Editing a nanobody against a Xanthomonas AbiEii/AbiGii toxin family protein

The target is a Xanthomonas nucleotidyl transferase of the AbiEii/AbiGii toxin family, possibly just one domain of it.

Target sequence: IDYSYLESIPQIEEVSLGADGVLRVYALPTLVAEKIRSLLQQPLRNRHRRQDILDLQHLLINRLELYNASCQKTVVEDIIIKCHDRGVPVDQGSFDQPEIHDRALADYATMADEIEGELPDFEKAFAMVRDYFRGLPWS

The binder is a 117-residue nanobody, numbered sequentially rather than by an antibody scheme.

Starting sequence: QVQLQESGGGLVQPGGSLRLSCAASGFTSSIKSMRWYRQAPGEEREFVAFIYISDGETNYADSVKGRFTISRDNGKNTLYLQMNSLKPEDTAVYFCVAVLRGNRVSWGQGTQVTVSS

Folding the sequences together gives this model.
């Protein structure tokens, strides 16, 4: 099953806008898992997912709930499911593979022209994502 | 285990400055990043500032950019928040937070900052 991260799935949350209606967004763990799966699939799809590192680094800085134990359990379970559905091997060491790093690095610097503010250093952002991934409750 | 102790809170007039400190003790080599959060009465806790320990990369909430500066003293395991141009809406309990190896989190007990004429 191929899910895009902004489409309806079981982890969609509803946000009330008061009298004007309800906004549906992906749950935070689902969004994180989809971006991680996309990065891990880069070699199989011959893709460069430079934006996903930036997005993940932003979320890890700004959304401390990603470090709650229950959230981490949901994130790792979602990663495993999403990767399995796409034939992507995954384990705790998956972000140590050089090709994951190298593909995400490709053309990363050109994003400086596409964002407001400063583009974070790639190696620092990648390390933050990798450290979070390694620290998830694998097994 | 890491223990965090905030200090430096107090009463200050609008436009004034305060410097908060957070002393870290225990297994401080396990700290990957540190943050300041704040909570006003009846409100949820709000992100204020972030620092990544290995390289000093920082980030700030829009409401404090240009007024607050997060920094650390490498020799003393102390995190700081320099708060300038304080406004009544900055009134809150300020918490020091550490994210540790293995994605664990440690919180301080908080220090009160009150901005009032």
């Amino acid at each position: 099953i191929d899910y895009s991260y902004l489409e309806s799935i079981p982890q969609i949350e509803e946000v009330s806008l008061g009298a004007d209606g309800v906004l549906r967004v992906y749950a935070l763990p689902t969004l994180v898992a989809e971006k991680i799966r996309s990065l891990l699939q880069q070699p199989l799809r011959n893709r460069h997912r430079r934006q996903d590192i930036l997005d993940l680094q932003h979320l890890l800085i700004n959304r401390l709930e990603l470090y709650n134990a229950s959230c981490q359990k949901t994130v790792v379970e979602d990663i495993i499911i999403k990767c399995h559905d796409r034939g992507v091997p995954v384990d705790q060491g998956s972000f140590d593979q050089p090709e994951i790093h190298d593909r995400a690095l490709a053309d990363y610097a050109t994003m400086a022209d596409e964002i407001e503010g400063e583009l974070p250093d790639f190696e620092k952002a990648f390390a933050m994502v990798r450290d979070y991934f390694r620290g998830l409750p694998w097994s | 285990q890491v223990q965090l102790q905030e200090s430096g809170g107090g009463l200050v007039q609008p436009g004034g400055s305060l410097r908060l400190s957070c002393a870290a003790s225990g297994f401080t080599s396990s700290i990957k990043s540190m943050r300041w959060y704040r909570q006003a009465p009846g409100e949820e806790r709000e992100f204020v500032a972030f620092i990544y320990i290995s390289d000093g990369e920082t980030n700030y909430a829009d409401s404090v950019k240009g007024r607050f500066t997060i920094s650390r003293d490498n020799g003393k395991n102390t995190l700081y928040l320099q708060m300038n141009s304080l406004k009544p809406e900055d009134t809150a309990v300020y918490f020091c937070v550490a994210v540790l190896r293995g994605n664990r989190v440690s919180w301080g007990q908080g220090t009160q900052v009150t901005v009032s004429s």

The site is mostly helical, taking in the target's Q57 to Q72 stretch and, further along the chain, K124, M128, D131, Y132 and G135. All structures and outcomes here are a model's predictions, unverified by measurement. Each mutant is made from, and compared with, the current lead, initially the starting design. Edited residues are always the binder's.

Tighter or looser binding after Y52F and N103P? In CDR2, Y52 rests on the target's M128 and hydrogen-bonds to D131. In CDR3, N103 lies against the target's Y67, Q72, Y132 and G135, hydrogen-bonding to Q72 through both backbone and side chain, and to the Y132 backbone.

Prediction: Looser, so the lead stays. F52 touches the target's K124 and M128 but cannot bond to D131. P103 keeps the backbone bond and most of the packing, but loses the side-chain bonds. Their loss may be the cost, though the edits are not separated here.

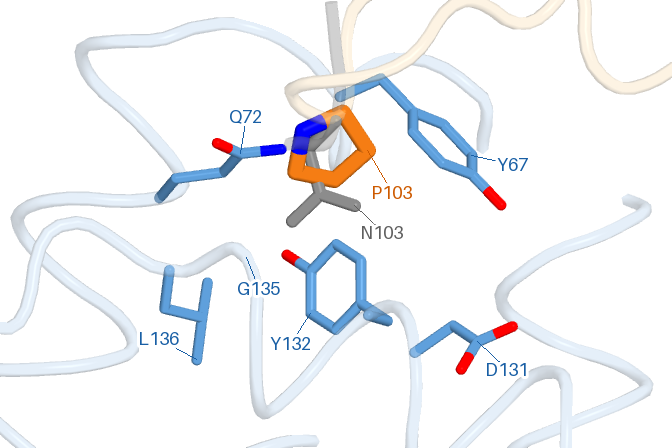
N103P near the target's Y67, Q72, Y132 and G135, with the old side chain gray, the new one orange and target residues blue. These views use one predicted model apiece and draw its polar contacts as dashes; the discussion ignores those that don't recur across predictions.

Does S54D favour binding or disfavour it? S54, in CDR2, has no lasting contact with the target.

Prediction: Neither, it seems. D54 makes no lasting contact either, so its charge probably has little to act on. The lead is unchanged.

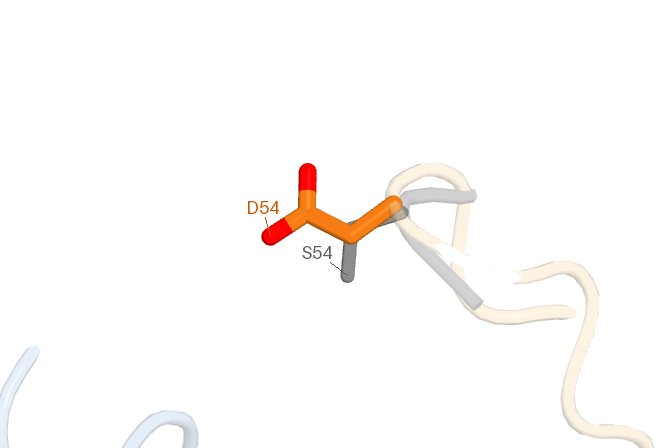
S54D, with no target residue close enough to be drawn.

Is the V99Y mutant worse at binding than the current lead? V99, in CDR3, sits against the target's Y67 ring.

Prediction: Yes, far worse, and it is dropped. The model finds no reliable placement for the nanobody. A tyrosine may be too large for the space that valine fills.

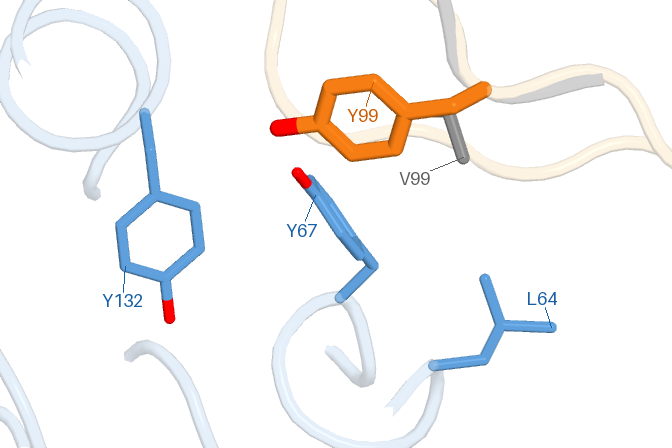
V99Y laid onto the earlier design's pose, near the target's L64, Y67 and Y132.

Tighter or looser binding after V99M and N103Y? V99 touches the target's Y67, while N103 hydrogen-bonds to Q72 and the Y132 backbone.

Prediction: Much looser, with no dependable pose, so neither edit stays. Both enlarge CDR3 side chains that already touch the target, and tyrosine is unlikely to reproduce asparagine's bonds. Either could be responsible.

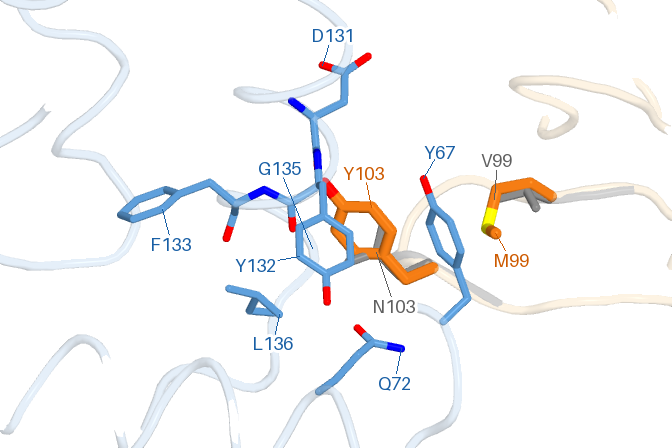
N103Y and V99M laid onto the earlier design's pose, near the target's Y67, Q72, Y132 and G135.

Do N59G and G102L favour binding or disfavour it? N59, in CDR2, leans on the target's I61, and G102, in CDR3, only grazes Q72 and G135.

Prediction: Neither, it seems, and the lead stands. G59 gives up I61, while L102 remains at the fringe. The binder's R35 and T58 gain hydrogen bonds to the target's Y67 and K124, but some packing is lost and the binder's D62 nears the like-charged target E118. These shifts may cancel.

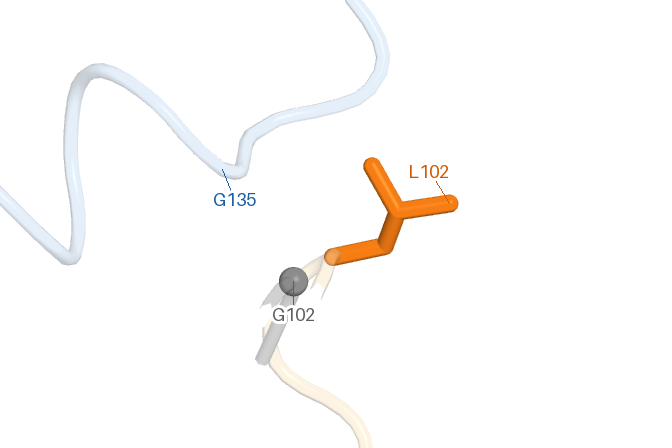
G102L beside the target's G135.

Is the mutant with E57Y and V105I worse at binding than the current lead? E57, in CDR2, brushes the target's P120 and K124, and V105, in CDR3, contacts Y67.

Prediction: No, it is about equivalent, and is not kept. Y57 only skims the target's Q57 and I61. I105 reaches the target's L64 as well as Y67, but that extra nonpolar contact brings the pair no clear gain.

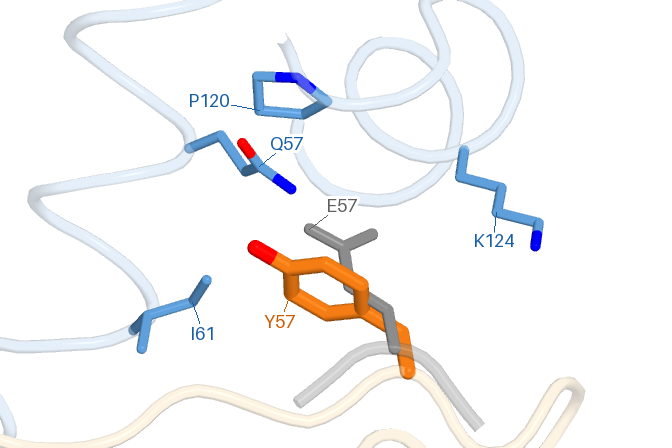
E57Y near the target's Q57, I61, P120 and K124.

Tighter or looser binding after V99H? The valine offers a small nonpolar surface to the target's Y67.

Prediction: Looser, so valine stays. H99 still touches Y67, while the binder's Y52 replaces D55 against the target's K124. As with tyrosine, a larger, more polar ring seems to suit this spot less well.

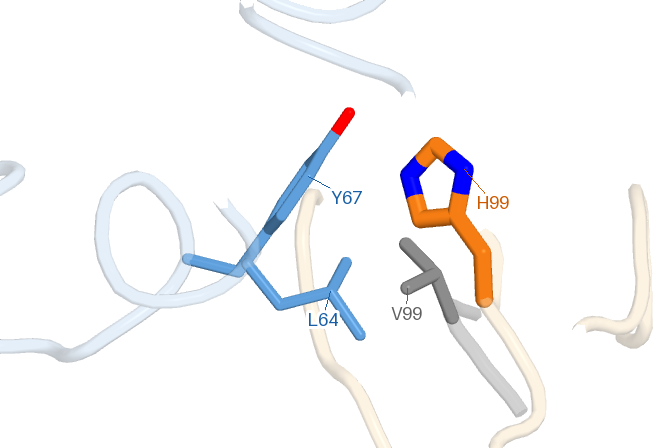
V99H beside the target's L64 and Y67.

Do D55K and N103Y favour binding or disfavour it? D55, in CDR2, lies against the target's K124, and N103 bonds to Q72 and Y132.

Prediction: They strongly disfavour it and are discarded. No trustworthy pose emerges. Lysine would put a positive charge beside K124, and tyrosine again removes the asparagine's amide, so both are plausible causes.

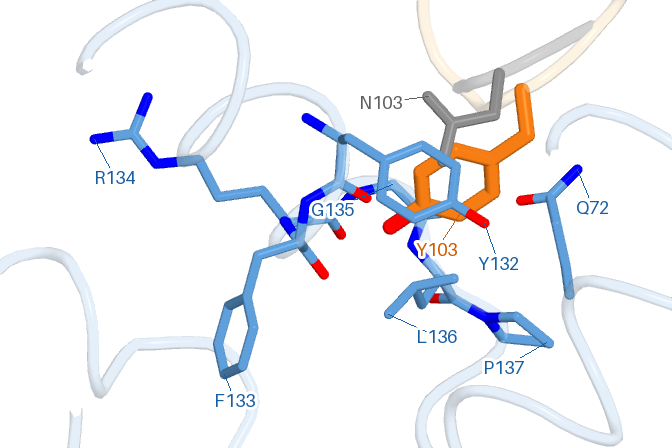
N103Y laid onto the earlier design's pose, near the target's Q72, Y132 and G135.

Is the mutant with Y52A and N103A worse at binding than the current lead? Y52 engages the target's M128 and D131, while N103 nestles among Y67, Q72, Y132 and G135.

Prediction: Yes, much worse, and the lead holds. The model cannot settle on a binding arrangement. The alanines strip packing surface and hydrogen-bonding groups from two loops at once, probably leaving too little grip.

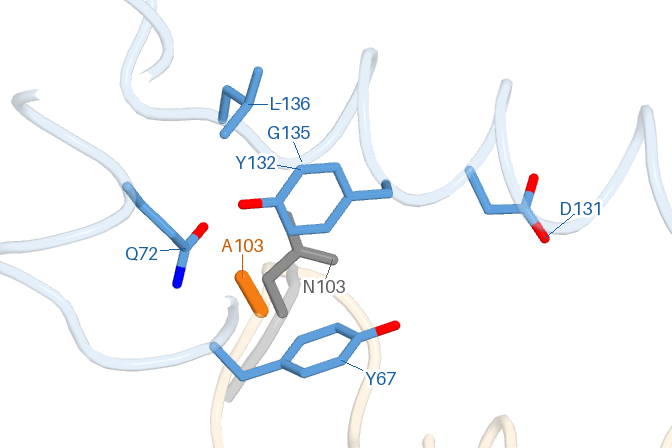
N103A laid onto the earlier design's pose, near the target's Y67, Q72, Y132 and G135.

Tighter or looser binding after N59Q and N103S? N59 touches the target's I61, and the N103 side chain links Q72 with the Y132 backbone.

Prediction: Far looser, without a convincing pose, so both are set aside. Serine is polar but may be too short to make that link. Position 59 has already accepted glycine in another pair, which points tentatively to N103S.

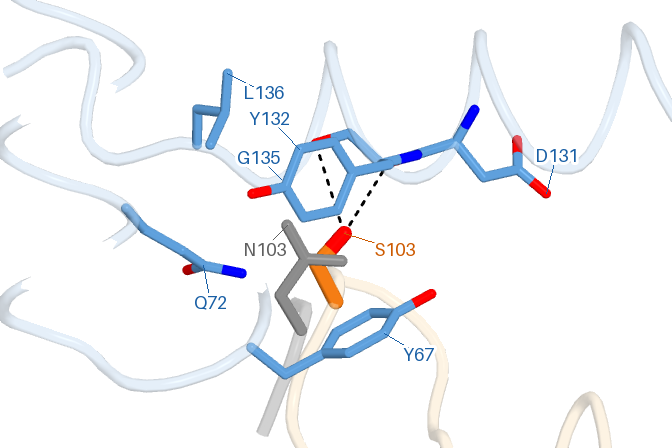
N103S near the target's Y67, Q72, Y132 and G135.

Do R35Y and N103D favour binding or disfavour it? R35, at the end of CDR1, hydrogen-bonds to the backbone of the target's L60 and I61 and rests on L64. N103 bonds to Q72 and Y132.

Prediction: They disfavour it greatly, leaving the pose uncertain and the lead unchanged. Tyrosine lacks arginine's array of hydrogen-bond donors. Aspartate has asparagine's shape, but its side chain cannot donate to a backbone carbonyl. Either loss might explain the result.

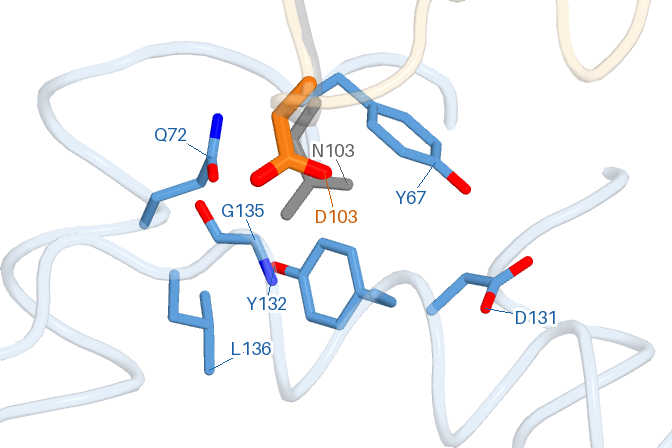
N103D laid onto the earlier design's pose, near the target's Y67, Q72, Y132 and G135.

Is the mutant with R35L and V105G worse at binding than the current lead? R35 holds the target's backbone at L60 and I61, and V105 sits against Y67.

Prediction: Yes, far worse, and it goes no further. The nanobody has no well-defined placement. Leucine cannot make arginine's bonds, while glycine removes packing and may loosen CDR3. Their shares of the damage are unknown.

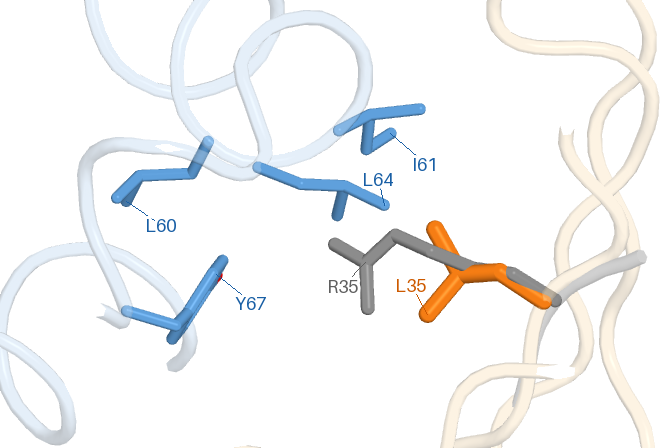
R35L near the target's L60, I61, L64 and Y67.

Tighter or looser binding after Y52F and S54D? Y52 lies on the target's M128 with its hydroxyl bonded to D131, while S54 has no regular partner.

Prediction: Tighter, and this mutant becomes the current lead. F52 keeps M128, D54 stays clear of the target, and the binder's V105 gains contact with L64. Since S54D alone changes little, Y52F probably helps, at least in this pairing, though the contacts do not clearly say why. The D131 bond appears dispensable, which makes N103P the likelier culprit in the first mutant.

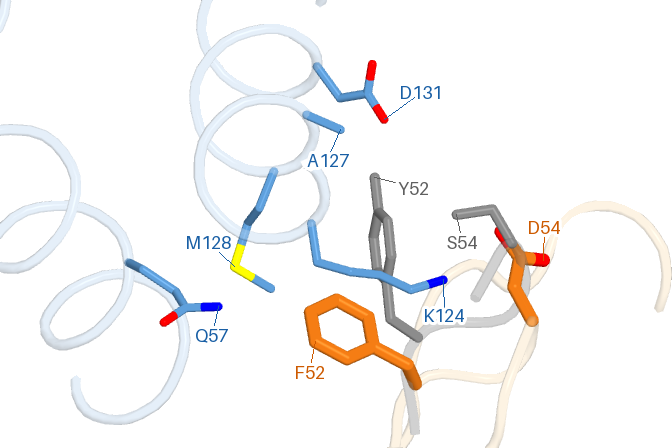
Y52F and S54D near the target's K124, M128 and D131.

Do G102A and N103Q favour binding or disfavour it? G102 just brushes the target's G135, and N103 retains its bonds to Q72 and Y132.

Prediction: They disfavour it heavily and are not kept. No credible pose is found. Glutamine carries the same amide one carbon further out, perhaps overshooting its partners. Position 102 has tolerated leucine in another pair, so N103Q is the stronger suspect.

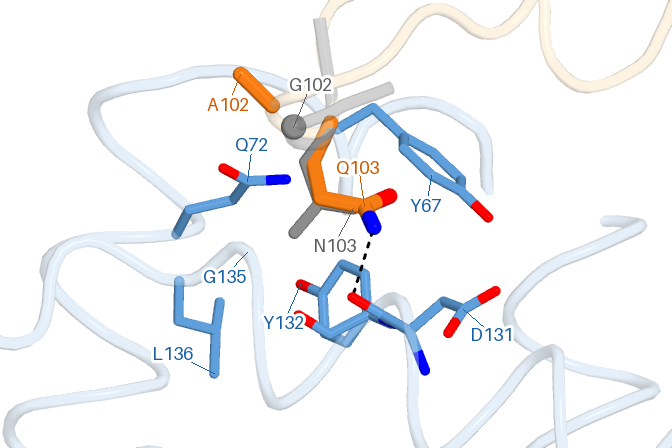
N103Q and G102A near the target's Y67, Q72, Y132 and G135.

Is the D55E mutant worse at binding than the current lead? In this lead, D55 touches the target's K124 and forms a salt bridge with it.

Prediction: No, it is better, and it becomes the lead. E55 keeps both interactions, and the binder's N59 regains contact with the target's I61. The longer side chain may let the charges meet while CDR2 sits more comfortably.

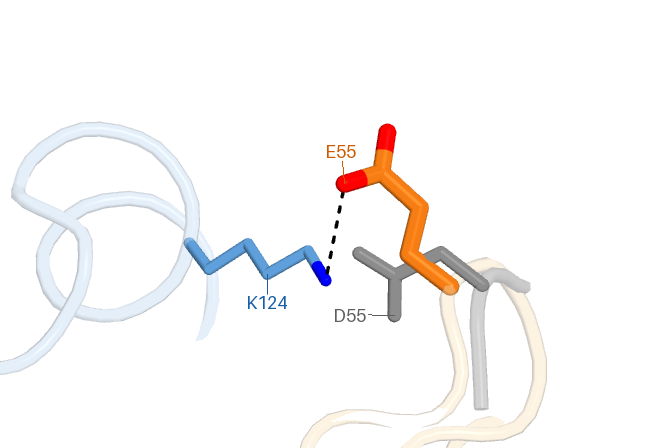
D55E beside the target's K124.

Tighter or looser binding after E57W and N59Q? E57 makes only glancing contact with the target's P120, D121 and K124, while N59 rests on I61.

Prediction: Tighter, and both edits join the lead. W57 spreads across the target's Q57, I61, P120, K124, A125 and M128, while F52 leaves M128 and Q59 stays on I61. The broad indole probably covers a largely nonpolar patch that glutamate and tyrosine hardly engage, although N59Q may contribute too. That Q59 is accommodated adds to the suspicion on N103S earlier.

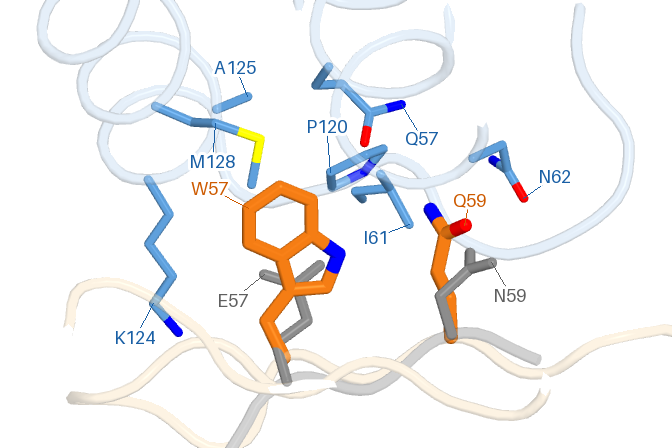
E57W and N59Q near the target's Q57, I61, P120, K124, A125 and M128.

Do E55F and W57F favour binding or disfavour it? E55 pairs with the charge of the target's K124, and W57 covers the patch from Q57 and I61 across to M128.

Prediction: They sharply disfavour it, so the lead stands. F55 still touches K124 but forms no salt bridge, and the smaller F57 loses the target's Q57 and A125. The binder's K32 gains packing against D131, apparently too little to compensate. Lost charge pairing and reduced coverage may both matter.

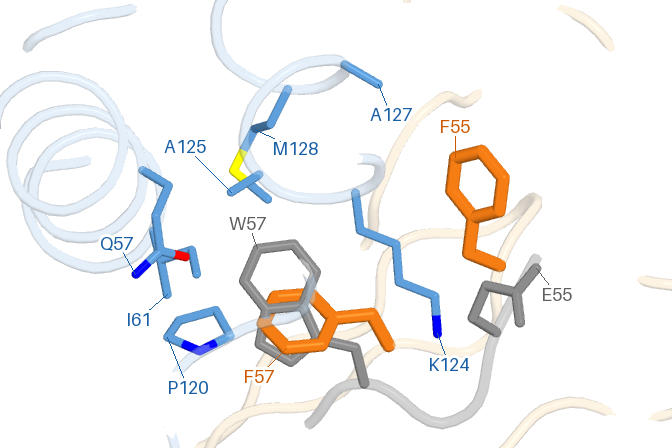
W57F and E55F near the target's Q57, I61, K124, A125 and M128.

The best design overall carries Y52F, S54D, D55E, E57W and N59Q, all in CDR2. It is predicted to bind far better than the start, with a confidently modelled interface.

Final sequence: QVQLQESGGGLVQPGGSLRLSCAASGFTSSIKSMRWYRQAPGEEREFVAFIFIDEGWTQYADSVKGRFTISRDNGKNTLYLQMNSLKPEDTAVYFCVAVLRGNRVSWGQGTQVTVSS

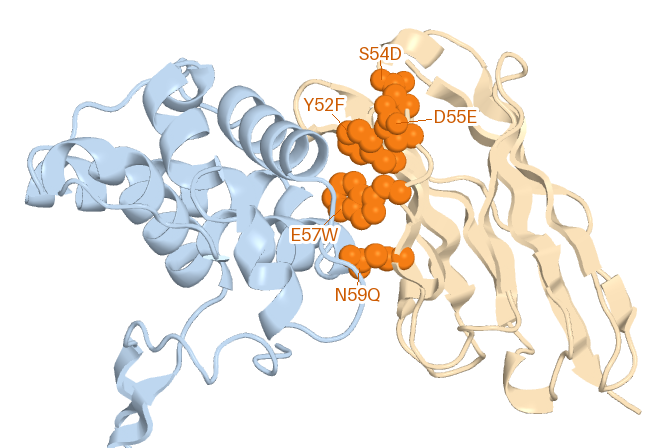
The whole final complex, with the target pale blue, the binder pale orange and side chains that differ from the start as orange spheres.

What does this target want from a binder? In CDR3, the predictions favour asparagine at 103, bonding to the target's Q72 and Y132 backbone, and compact nonpolar side chains at 99 and 105 against Y67. They also favour keeping R35 on the backbone of L60 and I61. Every mutant altering N103 or R35 fares worse, though neither is ever changed alone. The binder's Y37, F47, F50 and W107 supply aromatic packing on L64, I61 and M128, and K32 pairs with D131 in the final model, but none of these is tested.

In CDR2, the predictions favour glutamate at 55 for the target's K124, tryptophan at 57 for the patch between I61 and M128, and phenylalanine at 52, which ends up against K124. Positions 54, 59 and 102 seem more forgiving. The changes to avoid, on this computed evidence, are rings at 99, replacing N103 or R35, and pairs of edits that remove the negative charge at 55 or shrink the side chains at 52, 57 or 105.